# Nanobody substitutions against bacterial NIF3

This site on bacterial NGG1p interacting factor NIF3 posed a mixed chemical problem. Aromatic rings lay among acidic side chains and exposed backbone groups, so a nanobody had to cover nonpolar surface without stranding the polar atoms beside it.

Target sequence: MYKFVFFIPEEYKENMKKSLFEAGAGKYENYDMCSFEVKGTGQFRPLTGSDPFLGKTGEMETVAEYRIEMLCSAEYIENVVEILLKEHPYEEPAYEIYKVYDKRIFQN

Starting nanobody: QWQLVESGGGLVQAGGSLRLSCTASGFSVSSVTMGWYRQTAGNEREWVAFIKRSGIANYADSVKGRFTISRDNAKNTVYLQMNSLKPEDTAVYYCATLDAIAFFSRTYWGQGTPVTVSS

Structure prediction before any mutation:
């Protein structure tokens, strides 16, 4: 069982969620299309040696994005990542995969 | 200097077709995600289509099956072929770069090219 986390601007998020659910993310027991999302602010400051075409060196930039979470079984995780990379507007989108326990292991 | 110059906008009757062009200078259109957006008066800019470095294209639901994004690397130009146009497609169309670097999200916009679809 994995927790799949990615970041995406608002205008693309609903189409992305649909594609990831179709790829097998967000399924848990008798539920599907399961996700959690929160609007946030990303920030960065380009340093000397960064891409000279993006932002100004030494100036902090901010970006409004959503952090989106879905549970995903090992069966689907490779396909889910493939779909994210194909359909995300960024060439190198921010995403992370956490191995998580099924909470049922703590139940008698 | 990075520049994006849109062209090809105009007046067209409903059901007609139009091809927009976006020529880049200062960078290669094949090295970043390139996109088309549109804006009607009083509304936020909305995403229409983008084409990834790989050539994979993605479309907003409202234009799927009617619009096609493509690029010509030799001309450093991105196109939007718009078929079966509707009055709802009336907008100013903008070409844009999308973030090519993992944690940078900066969009550079052209000046826009107006499209009017008459009923």
């Amino acid at each position: 069982m994995y927790k799949f986390v990615f970041f995406i601007p608002e205008e693309y998020k609903e189409n992305m969620k649909k594609s990831l659910f179709e790829a097998g993310a967000g399924k848990y027991e008798n539920y599907d299309m399961c996700s959690f999302e929160v609007k946030g602010t990303g920030q960065f400051r380009p340093l000397t040696g960064s891409d000279p075409f993006l932002g100004k060196t030494g100036e902090m930039e901010t970006v409004a994005e959503y952090r989106i979470e879905m549970l995903c079984s090992a069966e689907y995780i490779e396909n889910v990542v493939e779909i994210l990379l194909k359909e995300h507007p960024y060439e190198e989108p921010a995403y992370e995969i956490y191995k998580v326990y099924d909470k049922r292991i703590f139940q008698n | 200097q990075w520049q994006l110059v849109e062209s090809g906008g105009g007046l067209v009757q409903a059901g007609g077709s139009l091809r927009l062009s976006c020529t880049a200078s200062g960078f290669s259109v094949s090295s970043v995600t390139m996109g088309w957006y549109r804006q009607t008066a009083g509304n936020e800019r909305e995403w229409v289509a983008f084409i990834k470095r790989s050539g994979i294209a993605n479309y907003a639901d409202s234009v799927k099956g009617r619009f096609t994004i493509s690029r010509d690397n030799a001309k450093n130009t991105v196109y939007l072929q718009m078929n079966s146009l509707k009055p709802e497609d009336t907008a100013v169309y903008y070409c844009a770069t999308l973030d090519a670097i993992a944690f940078f999200s900066r969009t550079y916009w052209g000046q826009g090219t107006p499209v009017t679809v008459s009923s």

All structures and effects on binding were computed rather than measured. Numbering ran sequentially along each chain, not by an antibody scheme. Each round began from the baseline, the best design up to that point.

## Round 1: leucine 98 to isoleucine, phenylalanine 103 to glutamate

Predicted affinity was essentially unchanged, and this CDR3 pair was not kept. Ile98 settled against target Pro89 and Tyr90, where leucine had only grazed the surface. Glu103 reached target Phe7 and Ala94, whereas phenylalanine had lacked a steady partner. The added contacts brought no evident benefit.

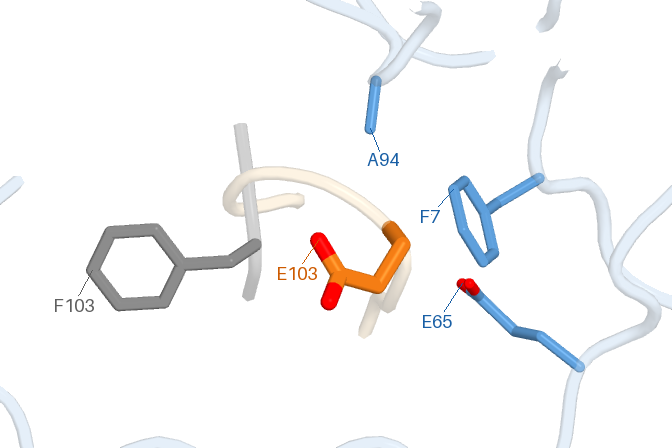
Phenylalanine 103 to glutamate near target Phe7, Glu65 and Ala94, with the old side chain overlaid in gray, the new in orange and target residues in blue. Only one of the repeated predictions is pictured each time, with dashes for its possible hydrogen bonds; the text counts only contacts that most of the models share.

## Round 2: leucine 98 to methionine

Methionine left predicted affinity about level, so leucine stayed. The flexible chain turned a glancing touch on target Tyr12 into packing, apparently too little to matter.

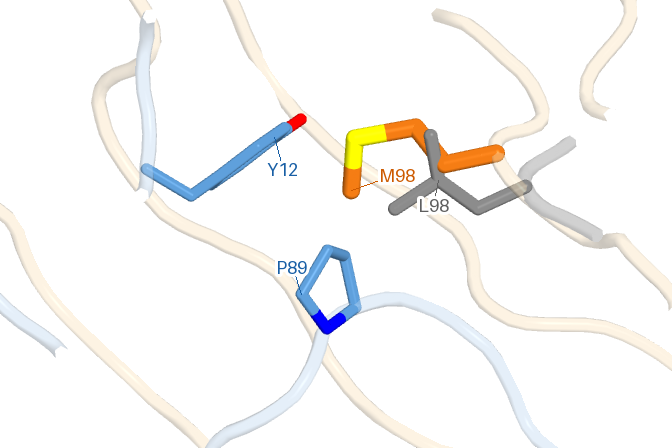
Leucine 98 to methionine near target Tyr12 and Pro89.

## Round 3: phenylalanine 50 to methionine, arginine 53 to lysine, alanine 102 to aspartate

Predicted affinity decreased sharply, and the baseline stood. In CDR2, Phe50 had covered target Tyr12 and Glu87 through Pro89, while Arg53 had formed a salt bridge with target Glu91. Ala102 had lain near target Glu92, which might repel aspartate. The variant could not be placed reliably, leaving the cause uncertain.

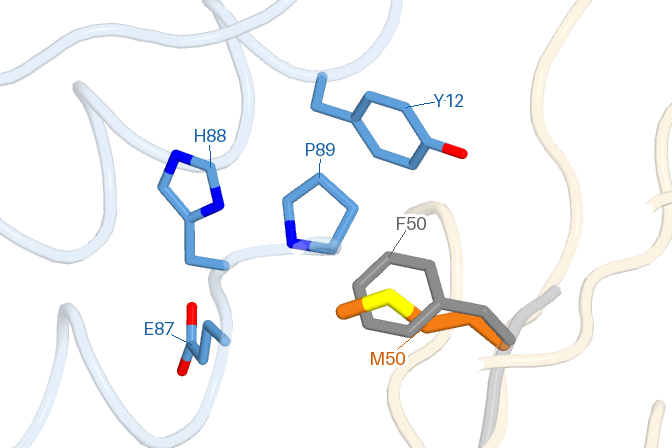
Phenylalanine 50 to methionine near target Tyr12, Glu87, His88 and Pro89.

## Round 4: lysine 52 to asparagine, aspartate 99 to tyrosine, alanine 102 to asparagine

This set had far lower predicted affinity and was dropped. Lys52 in CDR2 had hydrogen-bonded to the backbone of target Leu85, His88 and Tyr90, while both CDR3 residues made only marginal contact. Asparagine was plausibly too short to replace lysine, but no dependable structure emerged to check this.

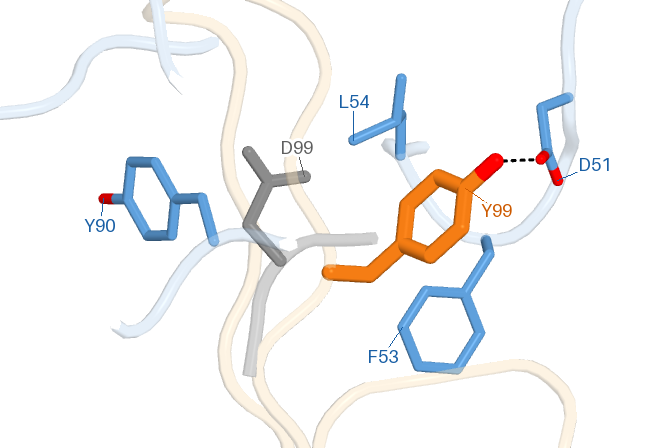
Aspartate 99 to tyrosine near target Asp51, Phe53, Leu54 and Tyr90.

## Round 5: isoleucine 56 to phenylalanine

Predicted affinity increased, and Phe56 entered the baseline. Isoleucine at this CDR2 position had rested on target Lys86, whereas the ring spanned both Lys86 and Glu87. Its broader face probably covered their aliphatic portions better, although binder Phe50 and Asn58 lost some packing nearby.

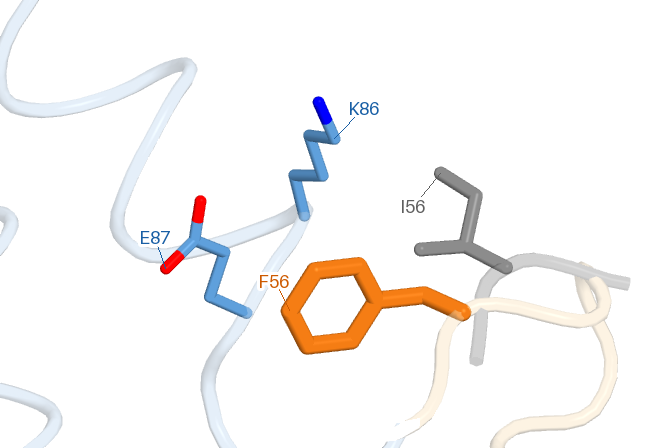
Isoleucine 56 to phenylalanine near target Lys86 and Glu87.

## Round 6: lysine 52 to serine, phenylalanine 56 to threonine, serine 105 to alanine

A large decrease in predicted affinity ruled this set out. It removed the lysine's amine, the new ring and the CDR3 hydroxyl that had bonded to target Tyr90. Any of these losses could have mattered, and the resulting binding geometry was uncertain.

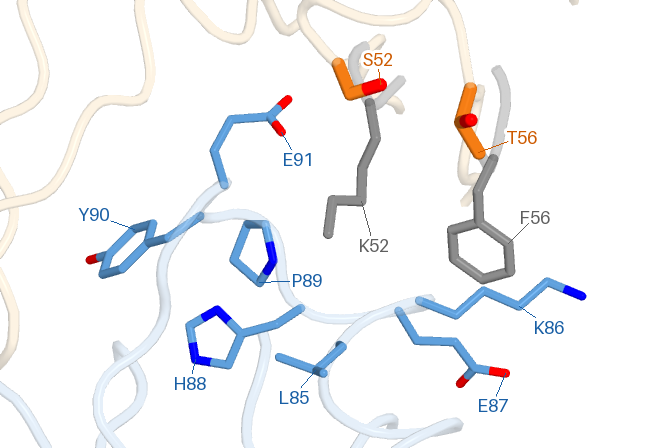
Lysine 52 to serine and phenylalanine 56 to threonine near target Leu85 through Glu91.

## Round 7: arginine 106 to isoleucine

Predicted affinity held steady, and arginine remained. In CDR3, Arg106 had touched target Gly55, while isoleucine met target Phe44, Phe53 and Leu54. Better hydrophobic packing may have been offset by losing a positive charge near an acidic surface.

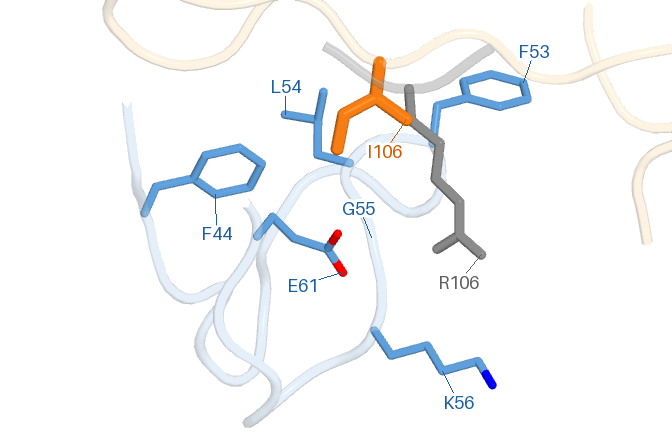
Arginine 106 to isoleucine near target Phe44, Phe53, Leu54 and Gly55.

## Round 8: alanine 100 to glycine, isoleucine 101 to arginine, phenylalanine 103 to tyrosine

Predicted affinity was higher, and all three CDR3 substitutions were kept. Arg101 traded isoleucine's contact with target Leu54 for a salt bridge to Asp51. Tyr103 stayed on target Ala94, added Phe7 and hydrogen-bonded to Glu96. Gly100 gave up packing on target Tyr90. Pairing with the two acids may have helped, but no substitution was tested alone.

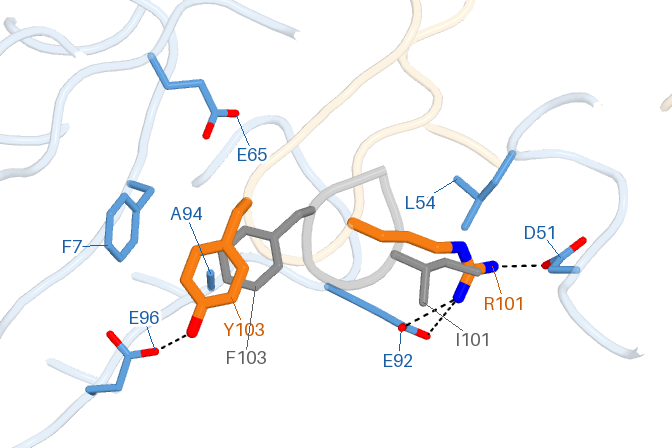
Phenylalanine 103 to tyrosine and isoleucine 101 to arginine near target Phe7, Asp51, Leu54, Ala94 and Glu96.

## Round 9: valine 32 to tyrosine

With no appreciable change in predicted affinity, valine stayed in CDR1. Tyrosine exchanged packing on target Phe53 for a hydrogen bond to target Asp51, against which binder Arg101 stopped packing. The trade appeared even.

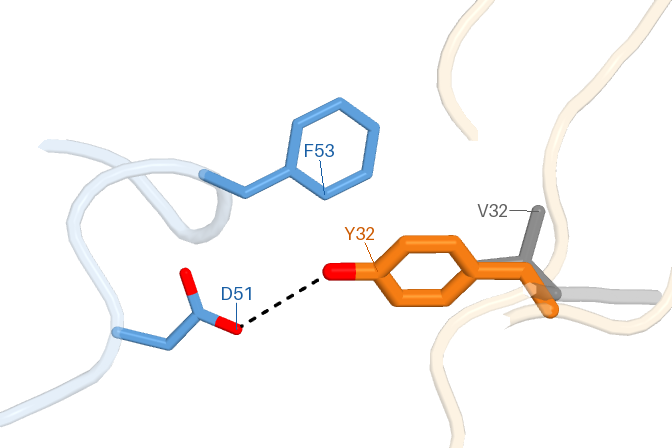
Valine 32 to tyrosine near target Asp51 and Phe53.

## Round 10: phenylalanine 50 to tyrosine, serine 54 to asparagine, alanine 102 to leucine

Together these increased predicted affinity and joined the baseline. Tyr50 kept the ring contacts with target Tyr12 and Pro89 and hydrogen-bonded to the Glu87 backbone. In CDR2, Asn54 bonded to the backbone of target Lys86, where serine had made no lasting contact. Leu102 preserved backbone bonds to target Glu92 and Ala94 while adding packing on Ala94. The shared gain probably came from extending an existing fit.

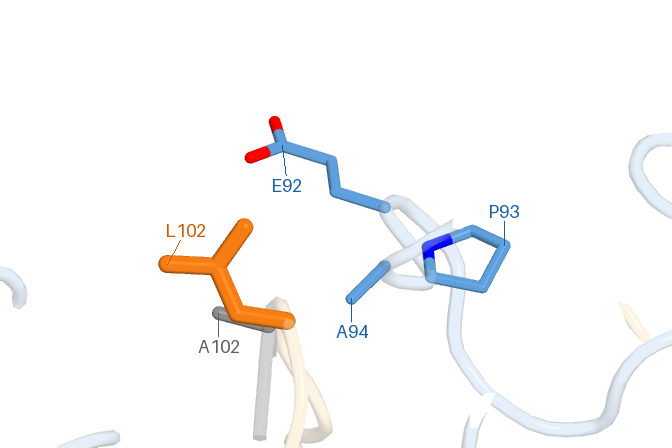
Alanine 102 to leucine near target Glu92, Pro93 and Ala94.

## Round 11: phenylalanine 56 to asparagine, arginine 101 to glutamine, tyrosine 103 to phenylalanine

Predicted affinity was much lower, so the baseline held. Asn56 contacted target Lys86 instead of Glu87, and binder Asn54 and Asn58 lost hydrogen bonds, suggesting that CDR2 had shifted. Gln101 lost arginine's contact with target Leu54, while Phe103 packed as tyrosine had.

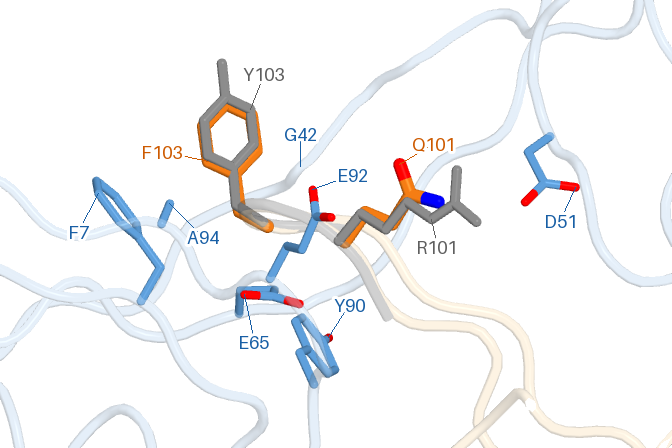
Tyrosine 103 to phenylalanine and arginine 101 to glutamine near target Phe7, Asp51, Tyr90, Glu92 and Ala94.

## Round 12: valine 32 to phenylalanine, phenylalanine 56 to threonine, tyrosine 103 to phenylalanine

Predicted affinity again decreased steeply, and nothing was kept. Phe32 lost valine's contact with target Phe53, Thr56 moved to target Lys86, and the same CDR2 hydrogen bonds disappeared. Phe103 retained its packing. This pointed toward Phe56, although both this round and the previous one also removed the Tyr103 hydroxyl.

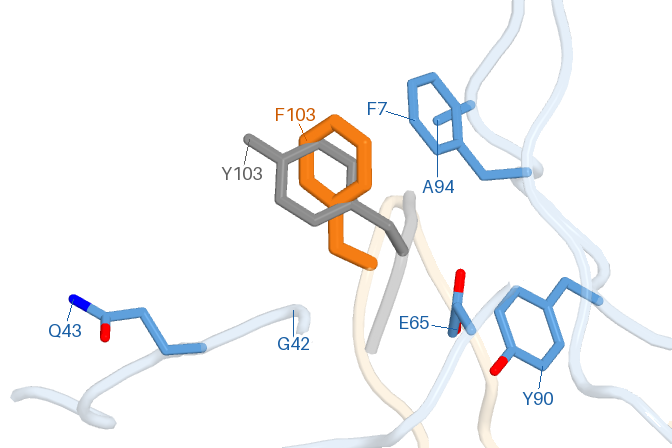
Tyrosine 103 to phenylalanine near target Phe7, Glu65 and Ala94.

## Round 13: asparagine 58 to serine, threonine 107 to tyrosine

The pair gave higher predicted affinity and was carried forward. Ser58 in CDR2 kept asparagine's hydrogen bond to target Asn15 without its packing. Tyr107 in CDR3 hydrogen-bonded to target Tyr12, where threonine had lacked a stable partner. Longer reach was a plausible cause, though not an isolated one.

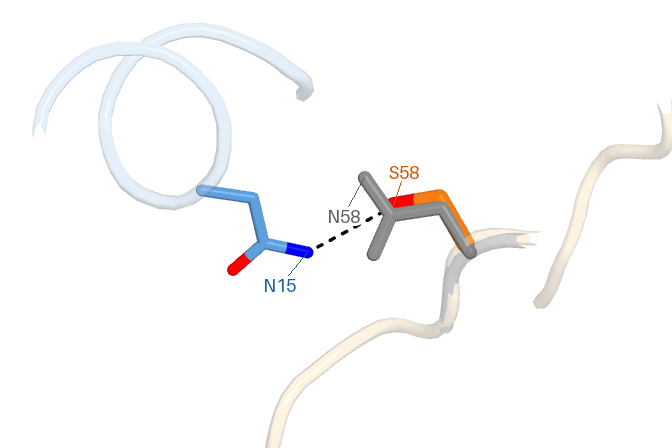
Asparagine 58 to serine near target Asn15.

## Round 14: tyrosine 50 to phenylalanine, phenylalanine 56 to isoleucine, tyrosine 107 to threonine

These reversions greatly decreased predicted affinity and were discarded. The tyrosines' bonds to target Glu87 and Tyr12 vanished, and Ile56 sat on target Lys86 rather than Glu87. Binder Asn54 and Ser58 also lost hydrogen bonds, suggesting that the CDR2 contacts supported one another.

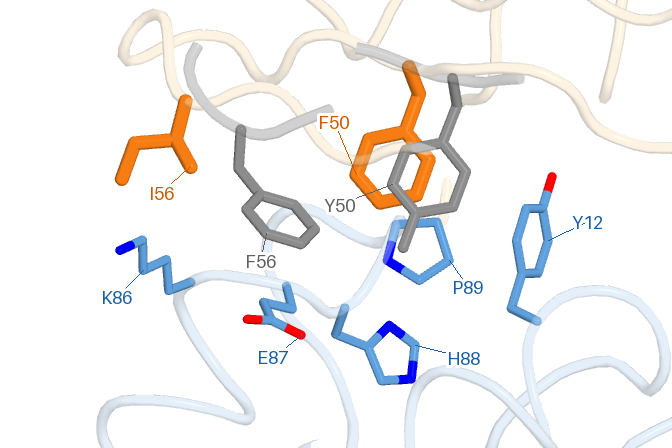
Tyrosine 50 to phenylalanine and phenylalanine 56 to isoleucine near target Tyr12 and Lys86 through Pro89.

## Round 15: glycine 100 to tyrosine

Predicted affinity was lower with tyrosine, so glycine stayed. The ring lay against target Tyr90, which glycine had only brushed, but binder Leu98, Leu102 and Arg106 each lost packing. The added bulk probably displaced the surrounding CDR3 loop.

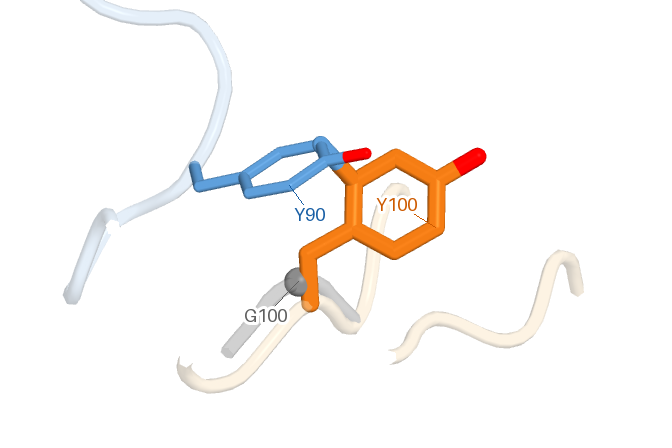
Glycine 100 to tyrosine near target Tyr90.

## Round 16: tyrosine 50 to leucine, aspartate 99 to tryptophan

Predicted affinity decreased, and the pair was rejected. Leu50 still touched target Tyr12 but lost Pro89 and the Glu87 bond. Trp99 removed a like-charge pairing with target Asp51 and packed against Asp51, Phe53 and Glu91. However, binder Thr33, Lys52 and Arg53 lost hydrogen bonds to target Tyr90 or Glu91, and new polar contacts nearby apparently did not compensate.

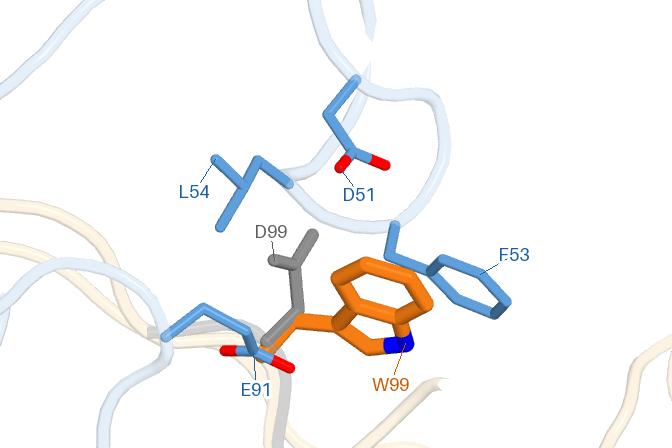
Aspartate 99 to tryptophan near target Asp51, Phe53, Leu54 and Glu91.

## The resulting design

The best design came from round 13, with far higher predicted affinity than the start. It carried Tyr50, Asn54, Phe56, Ser58, Gly100, Arg101, Leu102, Tyr103 and Tyr107.

Final nanobody: QWQLVESGGGLVQAGGSLRLSCTASGFSVSSVTMGWYRQTAGNEREWVAYIKRNGFASYADSVKGRFTISRDNAKNTVYLQMNSLKPEDTAVYYCATLDGRLYFSRYYWGQGTPVTVSS

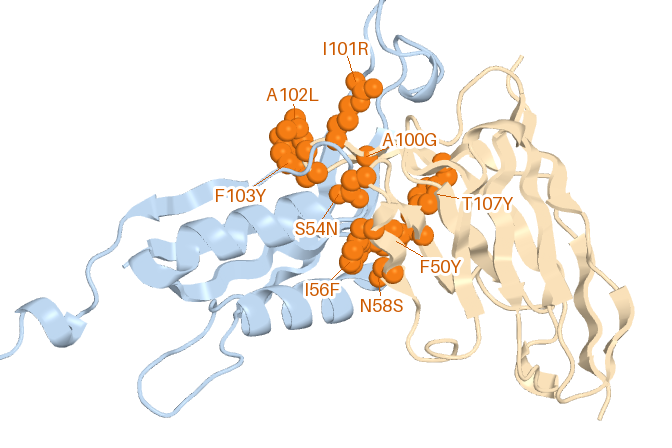
The final complex, with the target pale blue, the binder pale orange and substituted side chains as orange spheres.

## What the predictions favored

The predictions favored a binder that gripped target Leu85 through Glu91, largely by the backbone. Thr33, Tyr50, Lys52 and Asn54 supplied hydrogen bonds, and Arg53 paired with target Glu91. An aromatic ring at binder position 56 was the only substitution to raise predicted affinity alone.

In CDR3, the favored combination was a small residue at 100, leucine at 102 against target Ala94, rings at 103 and 104 against target Phe7 and Phe44, and hydrogen bonds from Ser105 and Tyr107 to target Tyr90 and Tyr12. Arg101 arrived in a favorable set, but its salt bridge did not persist. Binder positions 32, 98 and 106 tolerated some change without gain.

The predictions argued against bulk at binder position 100 and, on evidence from combined substitutions only, against shortening Lys52 or removing the rings at 50 and 56. Extra contacts tended to be worth little when they cost neighboring residues theirs.